Client: The target is a DUF6894 domain-containing protein from Lichenibacterium.

Target sequence: MPRYFFHRTDGDFDPDREGTELPNLNAARLEAIRYAAETVKDSPDQIWSSTPFRIEVSDDTGMLLSTVIILEIEAPAARGLRGSQVPDFAGR

Starting minibinder: SPDRSYVVIIDYDAATNSANVVVIVDDDDVDKAEISREVRKQVRKNVGDVSPLKIVLVNLDTGTVKVID

The two are predicted to dock like this:
Amino acid sequence: MPRYFFHRTDGDFDPDREGTELPNLNAARLEAIRYAAETVKDSPDQIWSSTPFRIEVSDDTGMLLSTVIILEIEAPAARGLRGSQVPDFAGR
Amino acid sequence: SPDRSYVVIIDYDAATNSANVVVIVDDDDVDKAEISREVRKQVRKNVGDVSPLKIVLVNLDTGTVKVID
């Protein structure tokens, strides 16, 4: 019954002017996550652009309700947990 | 030791000023503390200070799910 709007940003802003009727906000948040995941699956290069991929969910008054962002982080491999080189695996 | 990259999905709730974060990992043997630190950095940069913040690691190859906060 409520109508939710899914605005996309992936370099350019692409507003949703039509909207989608969904039962509640939780359903709209799940739809935004699904939309973002499908975009990454179909066009993974888009998430590496200079700006993060973003879906903003609003109601029919234009109030922002939720934001889904897909981005990449870098972190060291877990080798730091032991603090030693991996030559020990050669003995096994 | 090379850094690894991870896809992160931030689900920010504006009404509560809270976030749930999914980190897609390809290996269960990851540095959870460093991932948490980088996730918190990106959340602050992109949406601001939030409370609570919940971070979940998901390994799509094994189906493993692990909460790290």

Consultant: Every structure and binding outcome here is predicted by computation, and none is measured.

Client: The first mutant carries N20->L and E38->D in the binder. How does it fare?

Consultant: It is far inferior by the score, so the starting design remains the running best. Originally, binder N20 on the second strand grazes target R29, and E38 on the helix rests against target I73. The mutant cannot be placed reliably on the target, so there are no new contacts to show which replacement is responsible.

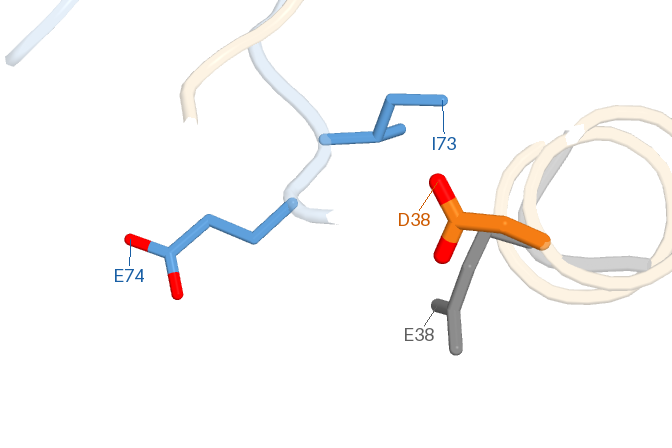
Binder E38->D near target I73 and E74, with the mutant laid onto the earlier pose, the old side chain gray, the new one orange and target residues blue. Here and below, any dashes link polar atoms that lie close in one sampled model; some don't hold up in repeat predictions, and the text doesn't count them.

Client: What about V8->T, I10->L, A14->P and E38->D?

Consultant: Predicted binding is reduced. The pose shifts, although T8 and L10, on the binder's first strand, keep their backbone hydrogen bonds to target L71 and I69, and D38 still meets target I73. In the loop after that strand, position 14 loses its backbone bond to target L65. Proline has no amide hydrogen to donate, which may contribute, but no replacement is isolated.

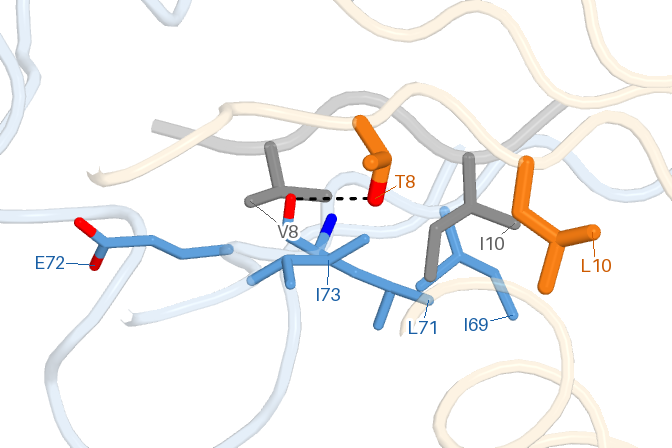
Binder V8->T and I10->L beside target I69, L71, E72 and I73.

Client: And R4->W, V8->F, D13->Y and D31->F?

Consultant: This mutant is inferior by the score. Binder W4 gains packing with target A75 and A78, and F8 keeps valine's partners, but F31 in a loop finds no lasting contact. Y13 trades a salt bridge with target R29 for contact with target L25. The pose moves and binder Y6 stops packing against target I73, so the added bulk may disturb the strand's fit.

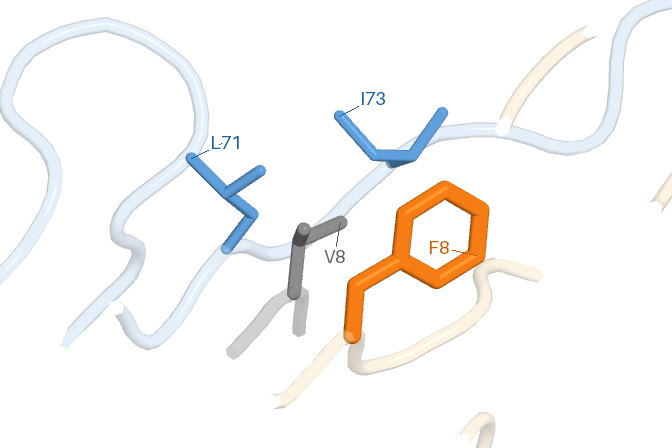
Binder V8->F beside target L71 and I73.

Client: How does V7->L, A33->D, E38->Q and V47->L compare?

Consultant: Predicted binding is improved, and all four replacements enter the running best. On the first strand, V7 touches target I47, whereas the longer L7 reaches target W48 and I70. On the helix, L47 settles against target I69, which valine only brushes. Binder Q38 keeps the contact with target I73, and D33 has no stable partner. Fuller hydrophobic packing is a plausible cause, though the credit cannot be divided.

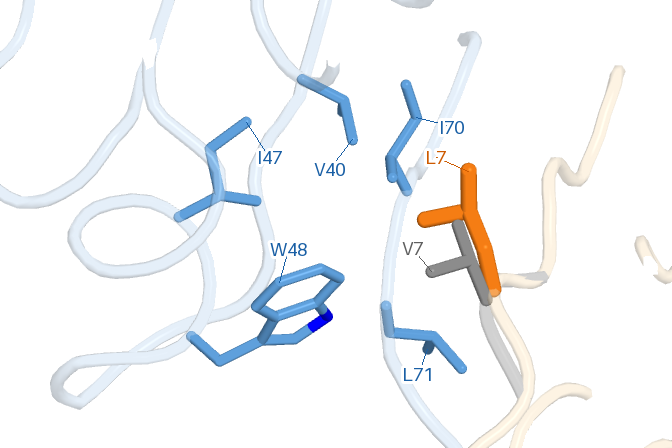
Binder V7->L among target V40, I47, W48, I70 and L71.

Client: What does R4->G do on its own?

Consultant: It leaves predicted binding essentially unchanged, and R4 stays. Glycine preserves the backbone hydrogen bond to target A75, though binder D3 and E34 lose their packing with that residue. This position seems to contribute mainly through its backbone.

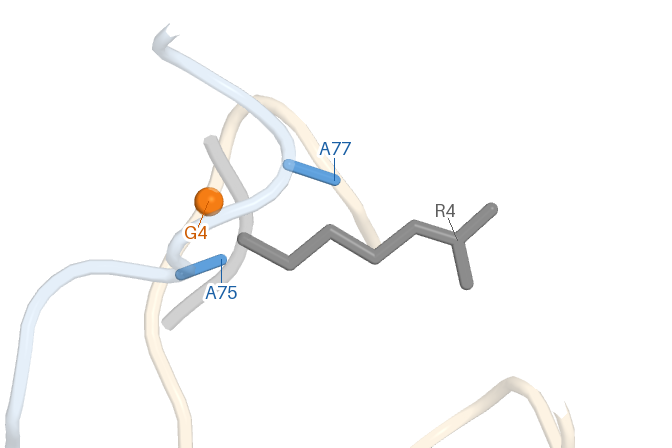
Binder R4->G beside target A75 and A77.

Client: And N46->I, on the helix?

Consultant: By the score, it is inferior to the running best. Binder N46 has a hydrogen bond through its backbone to target R54, while I46 instead lies against target P52 and I69. The new nonpolar contacts apparently do not make up for what the polar asparagine offers here.

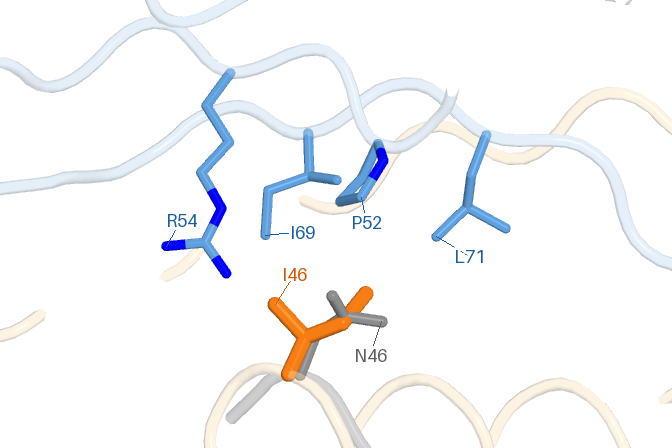
Binder N46->I among target P52, R54, I69 and L71.

Client: What happens with D13->N and D69->Q?

Consultant: Predicted binding is about the same, so neither is kept. Binder N13 still leans on target R29 but lacks the charge for a salt bridge, and position 69 has no regular target contact either way. That particular salt bridge appears dispensable.

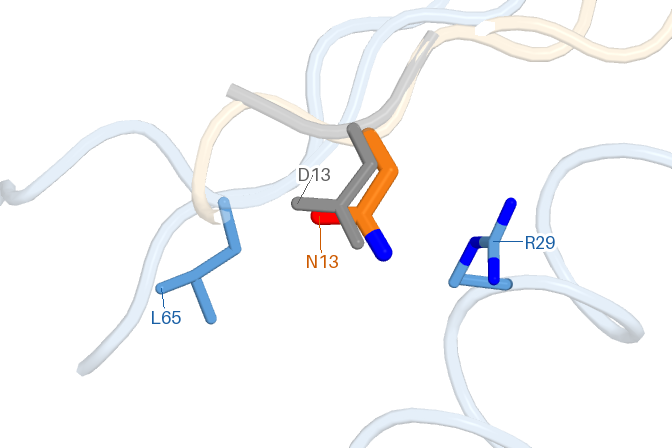
Binder D13->N near target R29 and L65.

Client: Take D3->K, R4->Y, Y6->L and I10->D together.

Consultant: Predicted binding is sharply reduced, and no dependable complex emerges. All four lie on the strand that pairs with the target. In the running best, Y6 covers target I73 and A75, and I10 covers target I69. Shrinking the first and putting a charge at the second could spoil that nonpolar surface, but this is inference from the old contacts alone.

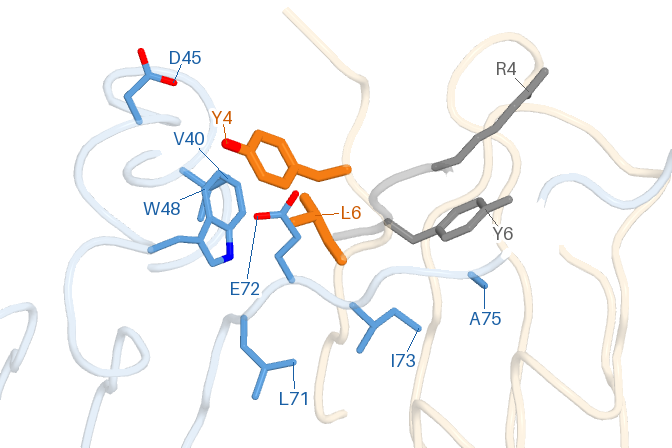
Binder Y6->L and R4->Y, laid onto the earlier pose, near target W48, L71, E72, I73 and A75.

Client: What about L7->P, I10->Q, V30->I and Q38->S?

Consultant: That mutant is far inferior by the score. Binder P7 touches target V40 and I47 in place of W48 and I70. Q10 retains its backbone bond to target I69, but its side chain moves to target L71. S38 adds a hydrogen bond to the backbone of target E74, and loop residue 30 stays peripheral. Binder A14 also loses its bond to target L65. Proline suits strands poorly and glutamine is polar, so either could weaken the pairing.

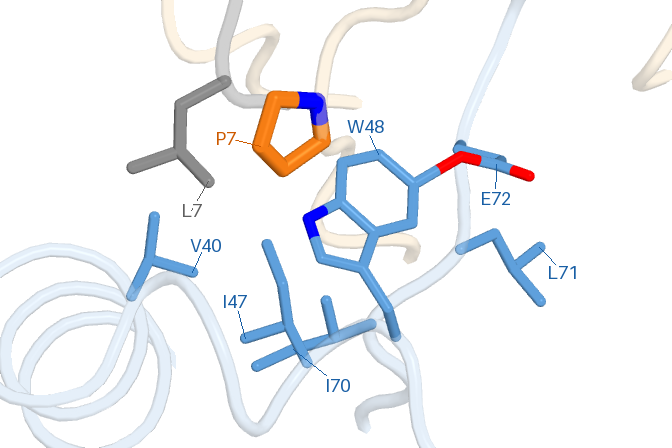
Binder L7->P among target V40, I47, W48 and I70.

Client: How do Y12->E and E34->M fare?

Consultant: Together they reduce predicted binding. On the binder strand, E12 keeps the backbone bond to target T67 and adds one to target S66, but the ring's packing against T67 is gone. On the helix, M34 retains target P76 while losing target A75 and a salt bridge to target R82. Either set of losses could matter.

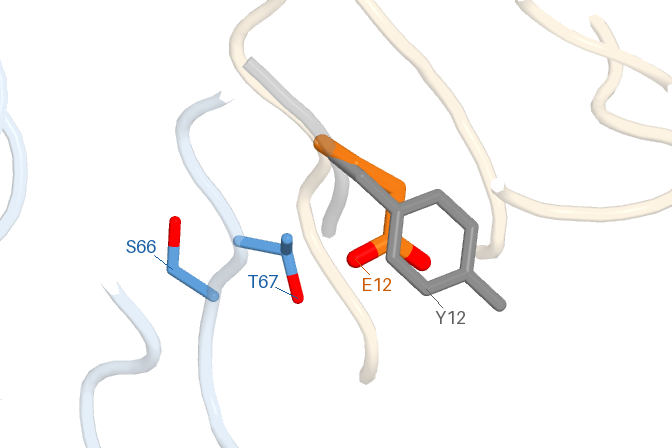
Binder Y12->E beside target S66 and T67.

Client: And L7->R, I9->V, I10->E and L47->T?

Consultant: Predicted binding is greatly reduced, with no trustworthy placement of the binder. The original side chains form a hydrophobic patch against target W48, I69 and I70. Two charges and two smaller residues probably match that surface badly, though their separate effects are unknown.

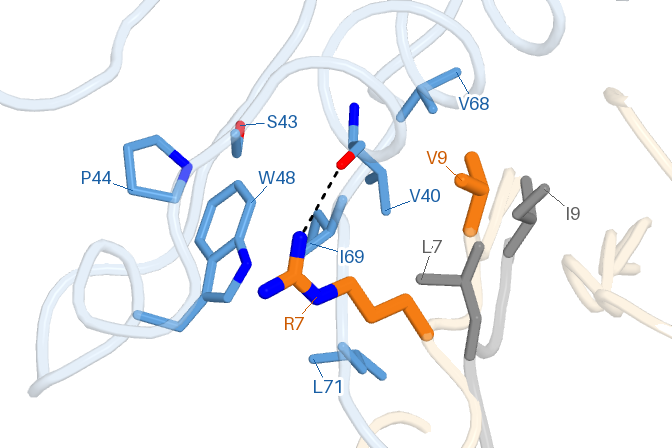
Binder L7->R and I9->V near target V40, W48, V68, I69 and L71.

Client: What does S5->H do?

Consultant: It is superior by the score and joins the running best. Like serine, binder H5 touches and hydrogen-bonds to target E72, but its ring also reaches target W48 and E74. This lone replacement earns the credit, probably because it covers more surface while preserving the polar interaction.

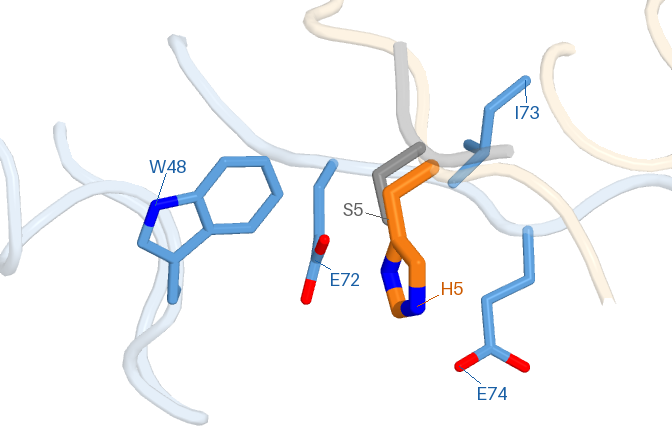
Binder S5->H among target W48, E72, I73 and E74.

Client: How about P2->F, A15->M, I35->W and N46->Y?

Consultant: The combination is inferior by the score. Binder M15 and W35 make firmer contact with target L65 and I73 respectively, while F2 has no settled partner. Y46 leaves target R54 and I69 for P52 and L71. Meanwhile binder Y6 loses its packing with target I73, and E34 with target A75 and P76, so the larger residues may displace useful contacts.

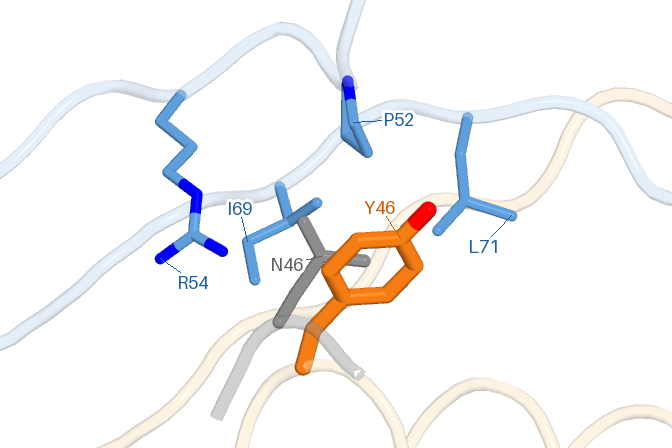
Binder N46->Y among target P52, R54, I69 and L71.

Client: And S18->E, E34->D, V56->F and K66->V?

Consultant: Predicted binding is reduced. The shorter D34 keeps target P76 but loses target A75, as does binder D3. The other three replacements sit on binder strands without sustained target contact. They might affect the binder's own fold, which these contacts cannot show.

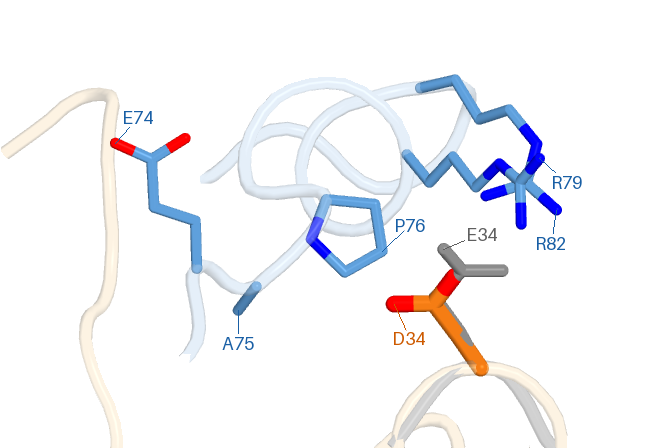
Binder E34->D near target E74, A75, P76, R79 and R82.

Client: What comes of A15->V and L60->A?

Consultant: This mutant is superior by the score and becomes the running best. Both positions are in binder loops. V15 only skims target L65, just as alanine does, and position 60 has no persistent target contact before or after. The contacts do not explain the gain.

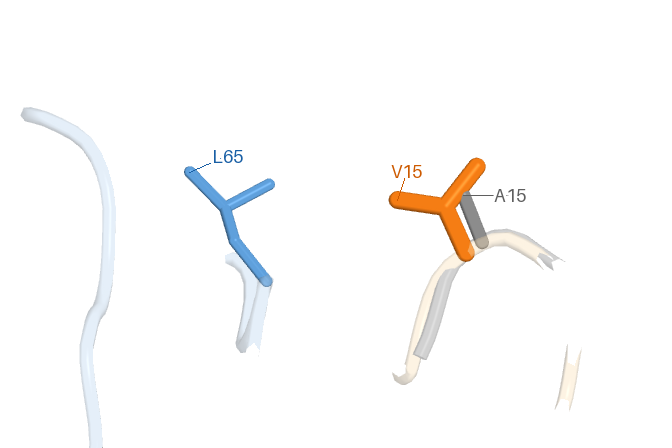
Binder A15->V beside target L65.

Client: What about Y12->I alone?

Consultant: It reduces predicted binding. Binder I12 keeps the backbone bond to target T67 and gains one to target S66, yet no longer packs against T67. On the helix, Q42 and N46 also lose target L71 and I69, despite some new strand contacts. Glutamate at 12 forfeits the same T67 packing, suggesting that tyrosine's ring supplies something hydrophobicity alone does not.

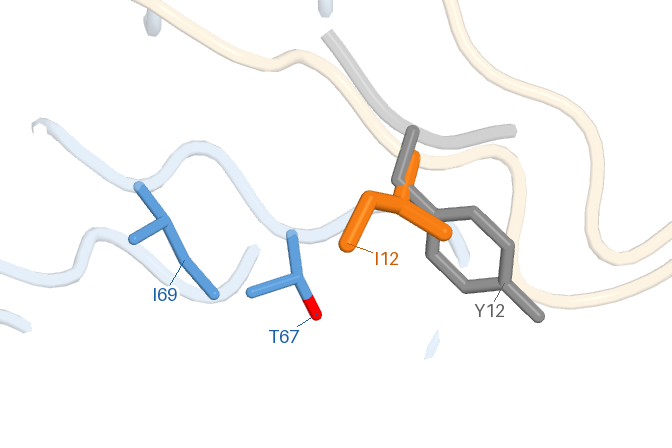
Binder Y12->I beside target T67 and I69.

Client: How do V8->Q and D29->N compare?

Consultant: The pair is far inferior by the score. Binder Q8 retains the backbone bond to target L71 and still lies against target L71 and I73, while N29 in a loop loses only faint contact with target A78 and L81. So little changes that the contacts hardly account for the drop. A polar amide between two hydrophobic side chains is one possible cost.

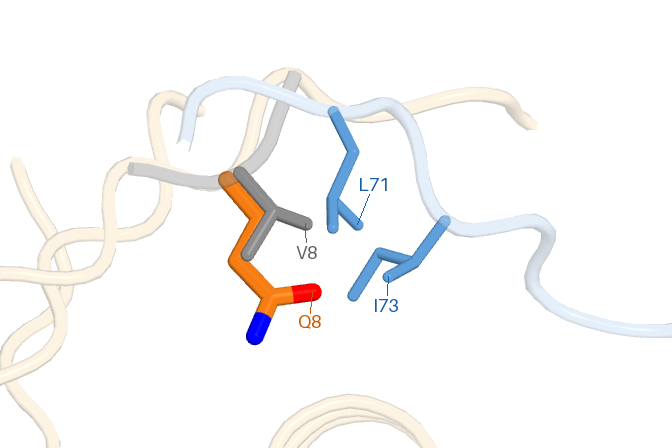
Binder V8->Q beside target L71 and I73.

Client: And D13->Q, A14->G, I35->L and N46->F?

Consultant: Predicted binding is much reduced. Binder G14 gives up packing with target L64 and L65 and the backbone bond to L65, and F46 moves from target I69 to P52 and L71. Q13 exchanges the salt bridge with target R29 for a hydrogen bond to target S66, and L35 rests on target A75. A looser loop and a bulky residue at 46 are both suspects.

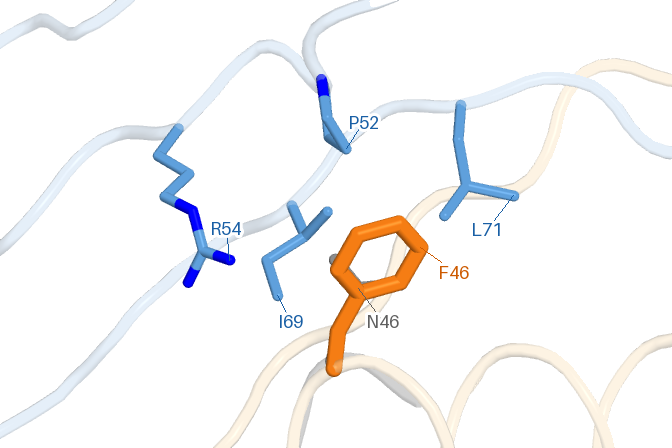
Binder N46->F among target P52, R54, I69 and L71.

Client: Which design is best overall?

Consultant: It is the one carrying S5->H, V7->L, A15->V, A33->D, E38->Q, V47->L and L60->A. It is far superior to the start by the score, and its interface is predicted with confidence.

Final sequence: SPDRHYLVIIDYDAVTNSANVVVIVDDDDVDKDEISRQVRKQVRKNLGDVSPLKIVLVNADTGTVKVID

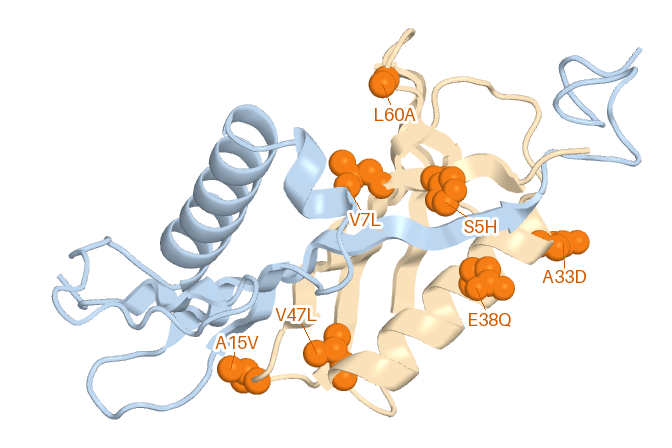
The whole final complex, with the target pale blue, the binder pale orange and side chains that differ from the start as orange spheres.

Client: So what does this target want from a binder?

Consultant: The predictions favor a strand paired with the target's own, with backbone bonds from binder positions 4, 6, 8, 10, 12 and 14 to target A75, I73, L71, I69, T67 and L65. Along it they favor tyrosine at 6 and 12, aliphatic side chains at 7, 8 and 10, alanine at 14, and histidine at 5 against target E72 and E74. The binder's helix covers the same target strand through E34, Q38, Q42, N46 and L47. Binder D11 and D13 pair with target R29, though the charge at 13 seems optional, as does the side chain at 4.

Single replacements support H5, Y12 and N46 most directly, while the other preferences rest on combined changes. The predictions disfavor polar or charged residues at 8 and 10, proline or arginine at 7, proline or glycine at 14, and bulky hydrophobic residues at 46.